# Fitting a helical minibinder to an oxidoreductase subunit

How do you bind a surface that is greasy in the middle and charged around the edges? Leucines and aromatic rings offer something to pack against, but the nearby aspartates, arginines and exposed backbone must trade their water for acceptable partners. That is the problem posed by our site on NAD(P)H-dependent oxidoreductase subunit E from Brevundimonas sp.

Here is the target: MGRKDRPIERPGVQADPIYAAAVDRLKATLGIDRGMLLPWLHAVQAEFGYIDDRIVPVVADALNLSRADVHGVVTFYHDFRRQPA

And here is the starting binder, 92 residues long: SFYKELLEKLDEEAEKIRKENKDPEEIKRLEAAIKIMKLVIEYLEKHGKKNSKEITEVLLEMIKNYKKGPKVRIKLGKKLDKLFEALEKENQ

Predicted starting complex, target first:
Amino acid sequence: MGRKDRPIERPGVQADPIYAAAVDRLKATLGIDRGMLLPWLHAVQAEFGYIDDRIVPVVADALNLSRADVHGVVTFYHDFRRQPA
Amino acid sequence: SFYKELLEKLDEEAEKIRKENKDPEEIKRLEAAIKIMKLVIEYLEKHGKKNSKEITEVLLEMIKNYKKGPKVRIKLGKKLDKLFEALEKENQ
Repeated sequence: MGRKDRPIERPGVQADPIYAAAVDRLKATLGIDRGMLLPWLHAVQAEFGYIDDRIVPVVADALNLSRADVHGVVTFYHDFRRQPA
Repeated sequence: SFYKELLEKLDEEAEKIRKENKDPEEIKRLEAAIKIMKLVIEYLEKHGKKNSKEITEVLLEMIKNYKKGPKVRIKLGKKLDKLFEALEKENQ
């Protein structure tokens, strides 16, 4: 059974595949409790070097948080880079 | 309890920032941050992770040092990175 058994994703509803895959891994390693948002964002930055705005909706959906909550956190904490190094 | 006291201190520090800050957008970001910090602390209290108390204390220090220069914020950020890395391994 190959990776082609996933449903066809619609543009505008689904995230970029690289971010969807990263979020799936984080669900497995960190869980989906809303209290894990900060560890999730740390892990995203460790993997990608920065927090791309495109991952915010995917993270928000995964943790059942608003995009405003996630964006607010990313822009509030000095630790998070929003641009590549 | 420890977590209740830290949550109360977090609210006190957040209120100081609200009174001093006149930028509505900065206040929105603060409110998101406080909401998420509380959710982190509640998770740690519920699950009793190895470094739960230290993580909670670092989160409070981040709010207390909200307006400090980059040296203080970078030091706190590096400490938090290490603690979250340990939490991730503990959860695996």

Every structure we discuss, and every gain, loss or tie, is a computational estimate, not a measurement. Each candidate is made from the best design so far, the parent sequence, and compared with it.

## Y43A

We begin on the binder's second helix, where Tyr43 lies against the target's Asp33 and Met36. With alanine in its place, the modelled interface deteriorates. Ala43 reaches only the target's Gly35, so a methyl group probably cannot cover the loop as the ring does. We keep the tyrosine.

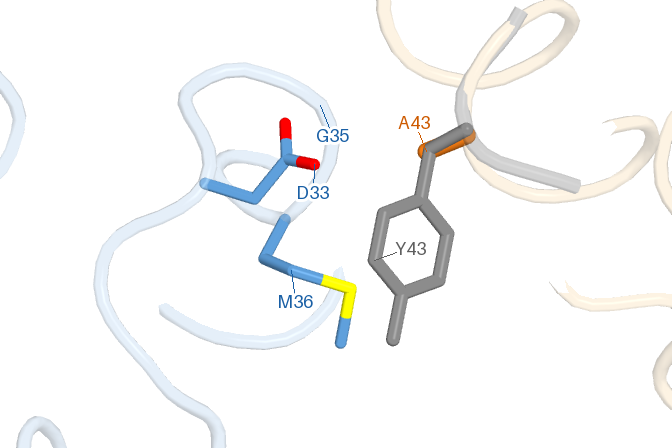
Y43A beside target Asp33, Gly35 and Met36, with the old side chain gray, the new one orange and target residues blue. Dashes in these pictures mark polar contacts in a single prediction; the description keeps to bonds found in a majority of the models.

## F84Y

On the binder's fourth helix, Phe84 rests on the target's Leu38, Pro39 and His42. Tyrosine adds just a hydroxyl, and the modelled interface deteriorates. The candidate has no reliable pose, so we can only suspect that the hydroxyl lacks room or a partner. Phenylalanine stays.

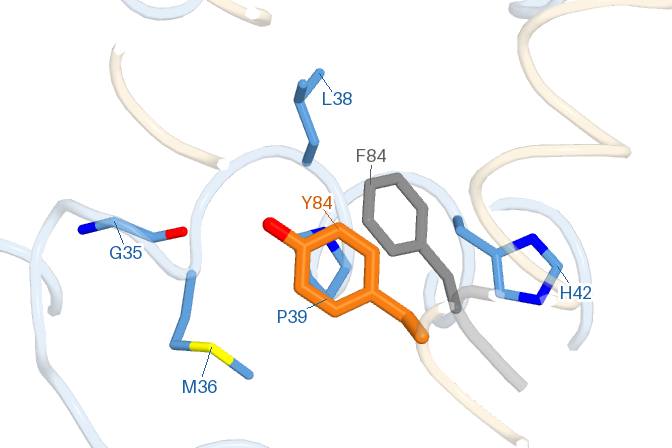
F84Y laid onto the parent's pose, with target Gly35, Met36, Leu38, Pro39 and His42.

## V40N

Back on the second helix, Val40 contacts the target's Gly35 and Leu38. When we substitute asparagine, the modelled interface improves. Asn40 hydrogen-bonds to the backbone of that glycine, something valine's side chain cannot do, and this plausibly outweighs the lost packing. This candidate becomes the parent sequence.

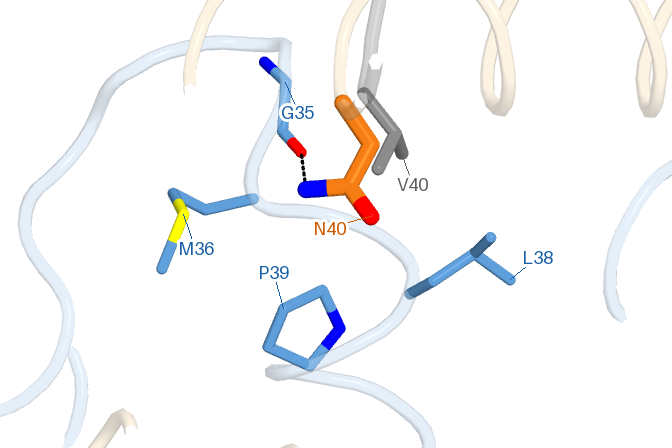
V40N with target Gly35, Met36, Leu38 and Pro39.

## Y66R

Tyr66 sits in a binder loop and leans on the target's Phe76. Arginine here makes the modelled interface deteriorate. Arg66 still meets Phe76 and adds a backbone hydrogen bond to the target's His78, so the contacts do not explain the result. The parent sequence stands.

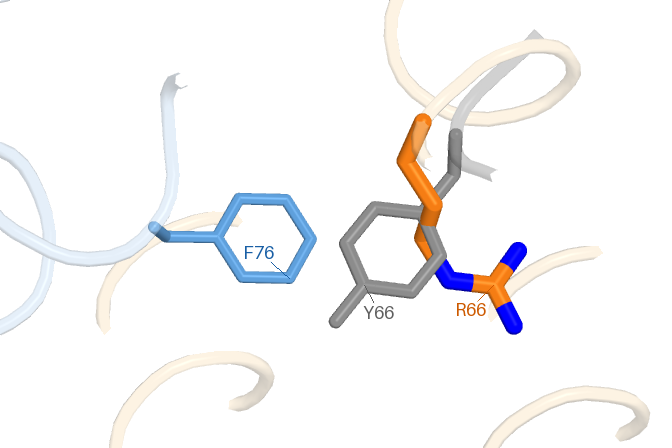
Y66R next to target Phe76.

## N91W

Near the binder's C-terminus, Asn91 only grazes the target's Thr29, Leu30 and Met36. We put in tryptophan, and the modelled interface deteriorates sharply. The indole does settle against Leu30 and Met36, but the binder's Leu87 loses its own contact with that methionine. The large ring may be displacing a useful neighbor, and we leave it out.

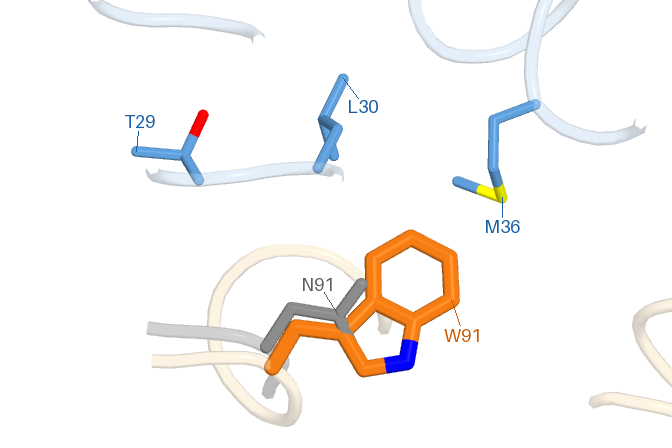
N91W with target Thr29, Leu30 and Met36.

## L80H

Leu80, on the binder's fourth helix, lightly touches the target's His42. Histidine brings a large deterioration of the modelled interface. It merely brushes the target's Leu38 and Pro39, while the binder's Ile36 and Phe84 both lose Leu38, and Phe84 also loses His42. A polar ring here seems to unsettle the surrounding packing, so leucine remains.

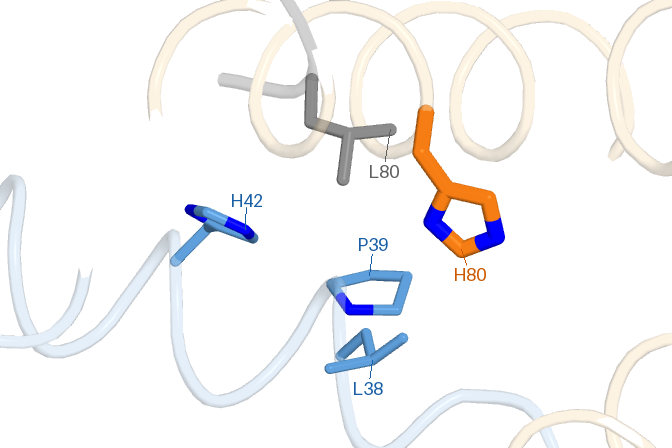
L80H with target Leu38, Pro39 and His42.

## A33M/G77M

Now two small binder residues become methionines. Ala33, on the second helix, contacts the target's Phe76, and Gly77, on the fourth, just skims the target's His42 and Asp79.

The modelled interface improves. Met33 spans the target's Leu38, Val73 and Phe76, while Met77 reaches its His42, Tyr77, Asp79 and Phe80. The binder's Arg73 trades packing on target His78 for Tyr77 and gains a salt bridge to Asp79, though binder Met37 loses Tyr77. Flexible nonpolar chains probably fill vacant space, but we cannot divide the credit between them. Both join the parent sequence.

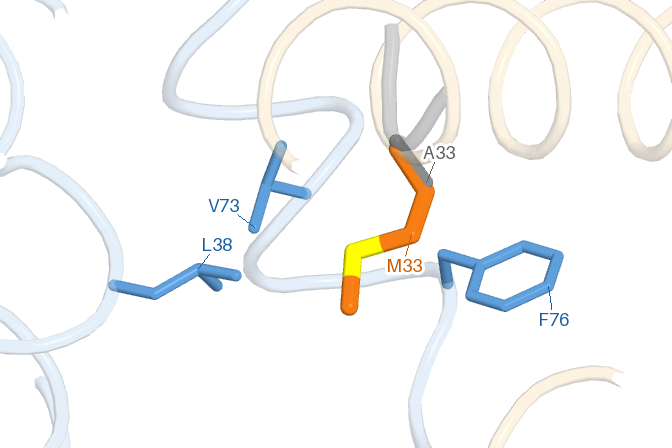
The A33M change from this pair, with target Leu38, Val73 and Phe76.

## I36L/N40P

These changes are both on the binder's second helix. Ile36 nestles among the target's Leu37, Leu38, Leu65 and Val73, and Asn40 bonds to the backbone of target Gly35. Together they make the modelled interface deteriorate severely, leaving no dependable pose. Proline removes the hydrogen-bonding amide and tends to break helices, while leucine branches differently from isoleucine. Either could be responsible, and we keep neither.

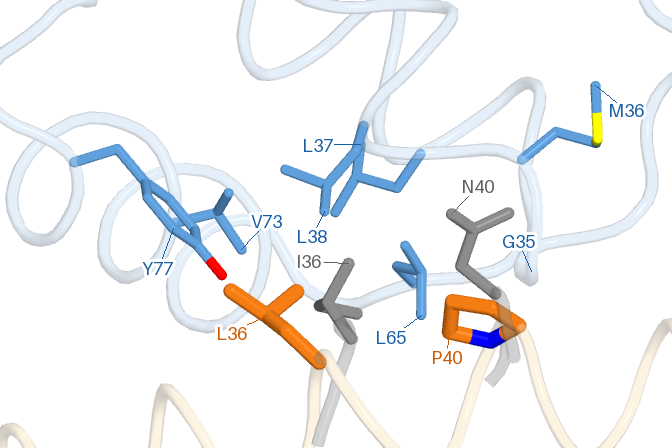
I36L/N40P with target Gly35, Met36, Leu37, Leu38, Leu65, Val73 and Tyr77.

## R29K/F84L

The binder's Arg29, on the second helix, lies along the target's Thr75 and Phe76, and its Phe84 covers the target's Leu38, Pro39 and His42. With lysine and leucine respectively, the modelled interface deteriorates greatly.

Both new residues keep the same partners. The losses are elsewhere, as binder Leu80 leaves target His42 and binder Glu88 leaves target Thr29. Perhaps the fourth helix seats differently, but this pair cannot tell us which change matters. We drop both.

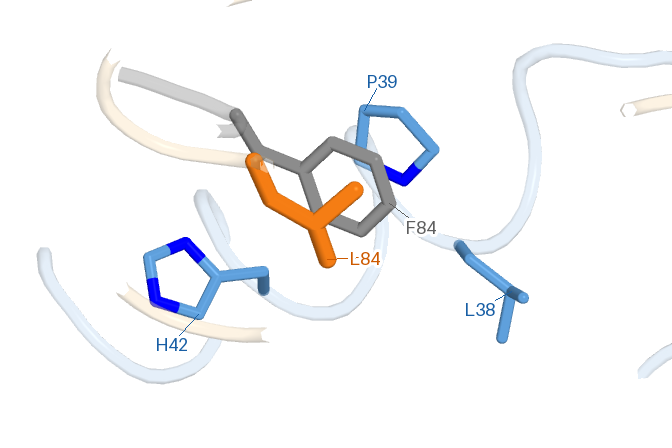
The F84L change from this pair, with target Leu38, Pro39 and His42.

## L30E

Leu30, on the binder's second helix, presses against the target's Phe76. Make it glutamate, and the modelled interface deteriorates steeply, with no trustworthy pose to inspect. A likely reason is that a carboxylate gives up water against an aromatic face and gets little in return. We retain leucine.

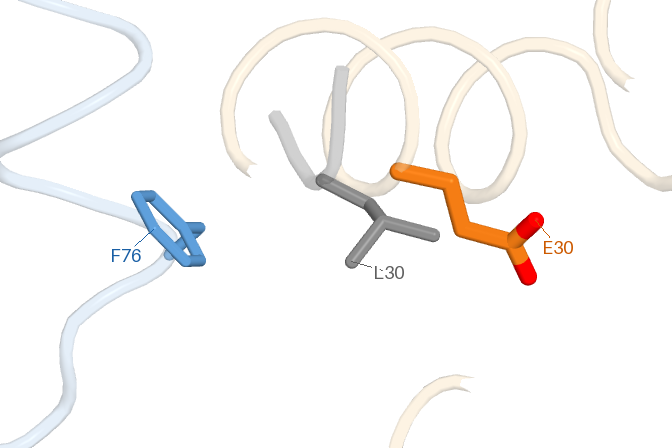
L30E beside target Phe76.

## F84R

We return to the binder's Phe84, on the target's Leu38, Pro39 and His42, this time with arginine. The deterioration of the modelled interface is large, and the pose is uncertain. Burying a charge on this mostly nonpolar patch is presumably costly. The parent sequence is unchanged.

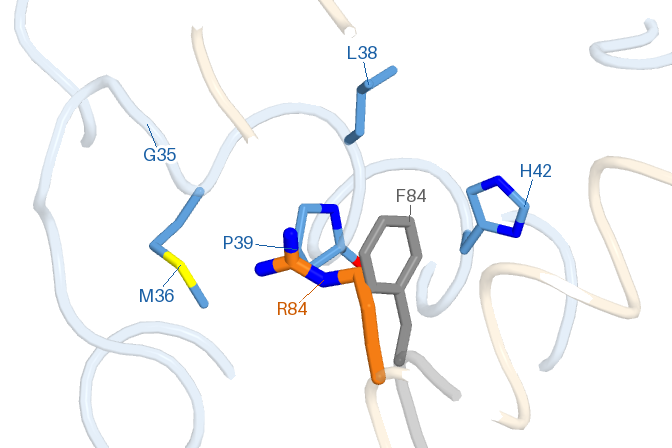
F84R laid onto the parent's pose, with target Gly35, Met36, Leu38, Pro39 and His42.

## F84Q

What about neutral glutamine in place of the same ring, facing the same target patch? The modelled interface deteriorates dramatically. Of the ring's partners, Gln84 keeps only Pro39. The binder also loses Arg73's salt bridge to target Asp79 and Glu88's hold on target Thr29. A slender polar chain appears unable to replace a broad nonpolar face, so we discard it.

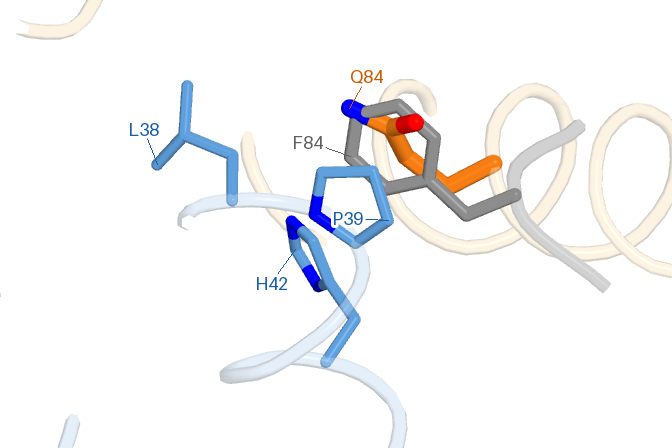
F84Q with target Leu38, Pro39 and His42.

## E88D

Further along the binder's fourth helix, Glu88 hydrogen-bonds to the target's Thr29 and contacts its Leu30. Shortening it to aspartate leaves the modelled interface about the same. Asp88 touches only Leu30. Elsewhere, binder Arg29 gains a salt bridge to target Asp79, binder Met62 and Arg73 shift from target Tyr77 to Phe80, and binder Leu30 loses target Phe76. These shifts may cancel out, and glutamate stays.

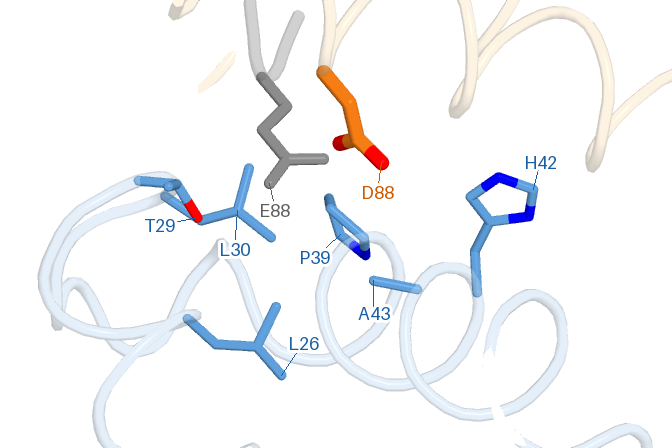
E88D with target Leu26, Thr29, Leu30, Pro39, His42 and Ala43.

## L39T

On the binder's second helix, Leu39 lies against the target's Arg34. Threonine makes the modelled interface deteriorate sharply. Yet Thr39 contacts both Arg34 and target Gly35, and binder Lys35 no longer sits near the like charge of Arg34. The contacts offer no explanation, though threonine's smaller nonpolar surface and lower helix preference might contribute. We keep leucine.

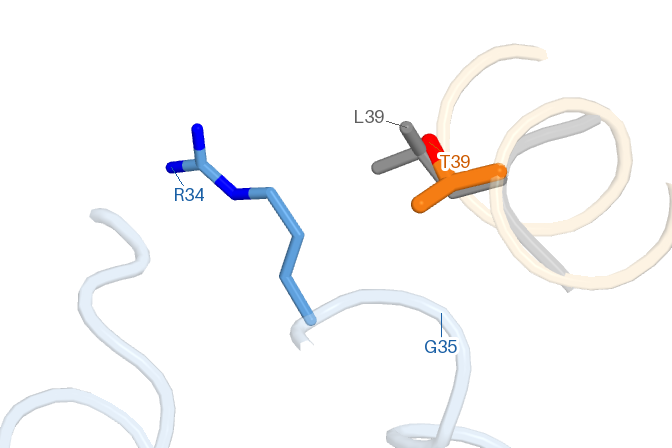
L39T with target Arg34 and Gly35.

## Y66R

We revisit the binder loop where Tyr66 leans on the target's Phe76, now with Met33 and Met77 in the parent sequence. This time, arginine improves the modelled interface.

Arg66 itself only brushes the target's Phe80. Around it, binder Met33 gains target Tyr77, Leu59 gains target Leu38, and Met62 moves from target Tyr77 to Phe80. Binder Arg29 loses target Phe76, and Arg73 loses target Tyr77. The benefit is probably indirect, a repacking that the methionines allow, which would explain why the same change gives opposite results in two backgrounds. We carry Arg66 forward.

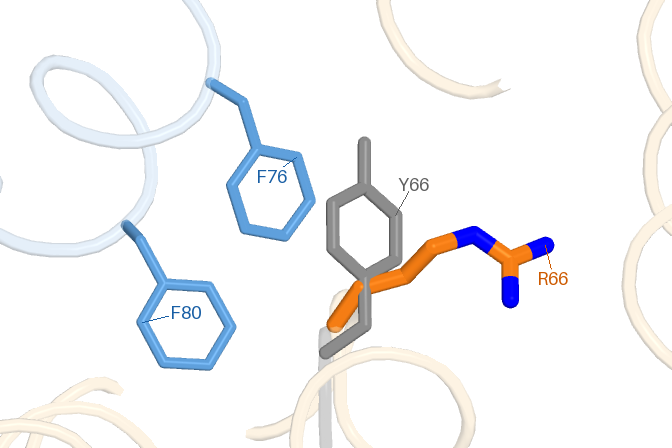
Y66R with target Phe76 and Phe80.

## M37D

The binder's Met37, on the second helix, makes only glancing contact with the target's Leu38. With aspartate, the modelled interface holds roughly steady. Asp37 is just as peripheral, which may be why the charge is tolerated. Among several offsetting shifts, binder Asn40 exchanges its hydrogen bond to target Gly35 for simple packing, so that bond may not be indispensable. Methionine remains.

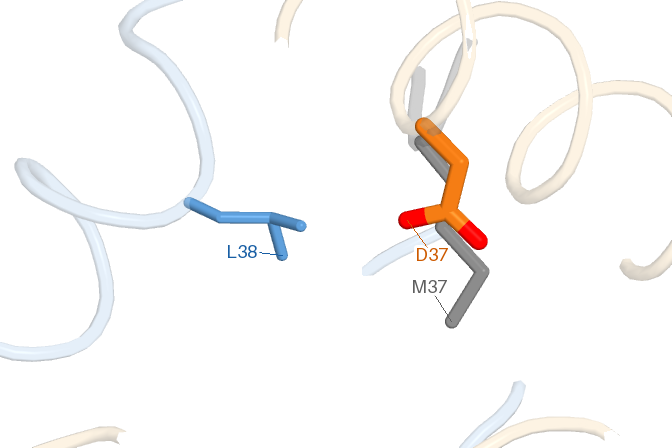
M37D near target Leu38.

## I74Y

Ile74, on the binder's fourth helix, scarcely reaches the target's Gln83. Tyrosine leaves the modelled interface essentially unchanged. The ring finds no consistent partner, although binder Glu88 picks up packing on target Thr29. This position probably lies too far out to contribute, and we stay with isoleucine.

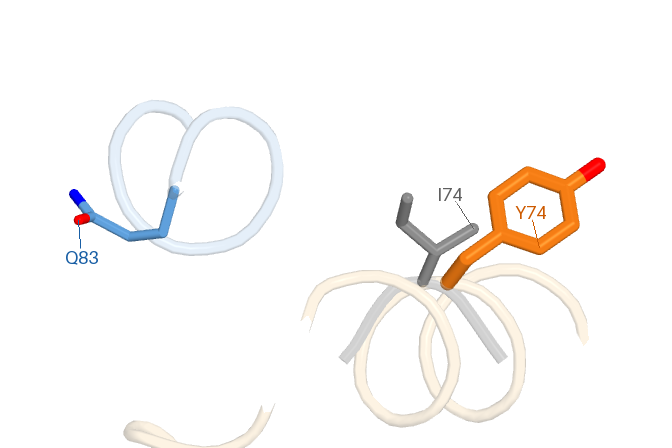
I74Y near target Gln83.

## F84I

Here isoleucine replaces the binder's Phe84, which sits on the target's Leu38, Pro39 and His42. The modelled interface deteriorates by a wide margin. Ile84 keeps Pro39 and His42 but swaps Leu38 for the target's Leu30. Despite some gains along the second helix, binder Met62, Pro70 and Arg73 lose contacts with the target's C-terminal stretch. Being nonpolar is apparently not enough, and the flat ring's shape seems to matter. We keep Phe84.

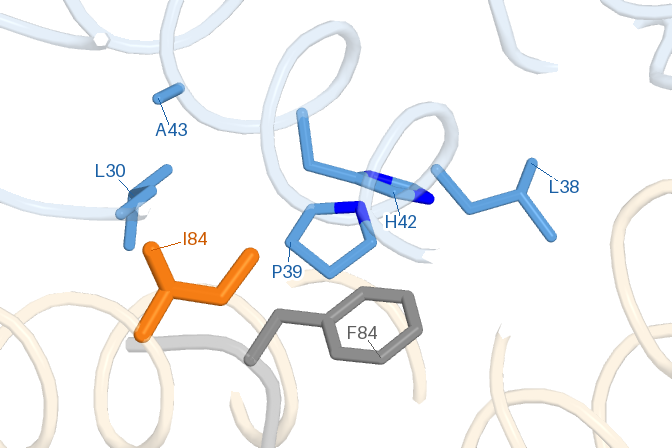
F84I with target Leu30, Leu38, Pro39, His42 and Ala43.

## What this target wants

The best design carries A33M/V40N/Y66R/G77M. Its modelled interface is greatly improved over the start and is predicted with confidence, though real binding remains untested.

Here is its sequence: SFYKELLEKLDEEAEKIRKENKDPEEIKRLEAMIKIMKLNIEYLEKHGKKNSKEITEVLLEMIKNRKKGPKVRIKLMKKLDKLFEALEKENQ

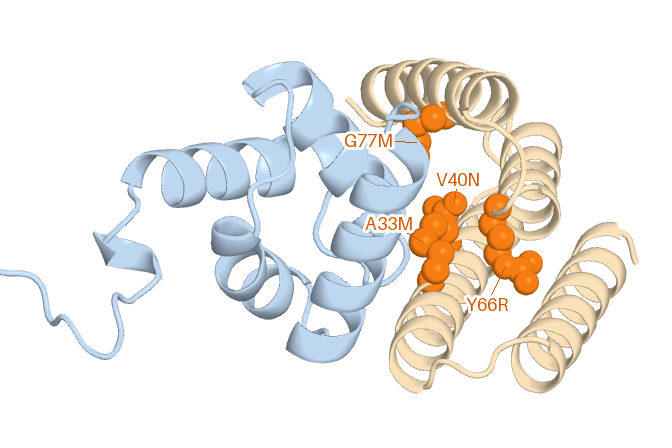
The final complex, with the target pale blue, the binder pale orange and side chains that differ from the start as orange spheres.

The predictions favor a nonpolar center, with the binder's Phe84 on the target's Leu38, Pro39 and His42, supported by binder Leu80. On the binder's second helix, Leu30 covers target Phe76 and Ile36 fills an aliphatic cluster. The binder's Met33 and Met77, tested only together, extend this packing over the target's Val73, Tyr77 and Phe80.

Along the target's loop from Asp33 to Met36, the predictions favor leucine at binder position 39, asparagine at 40 and tyrosine at 43. Arginine at binder position 66 helps only with the methionines present. Polar contacts line the rim, with binder Lys35 paired to target Asp69, Asp81 to target His42 and Arg81, and Arg73 to the target's backbone, though none of these binder residues is varied here.

Binder positions 37, 74 and 88 tolerate the changes tried. What the predictions discourage is charge at binder position 30, histidine at 80, a bulky ring at 91, the I36L/N40P and R29K/F84L pairs, and every replacement tried for the binder's Phe84.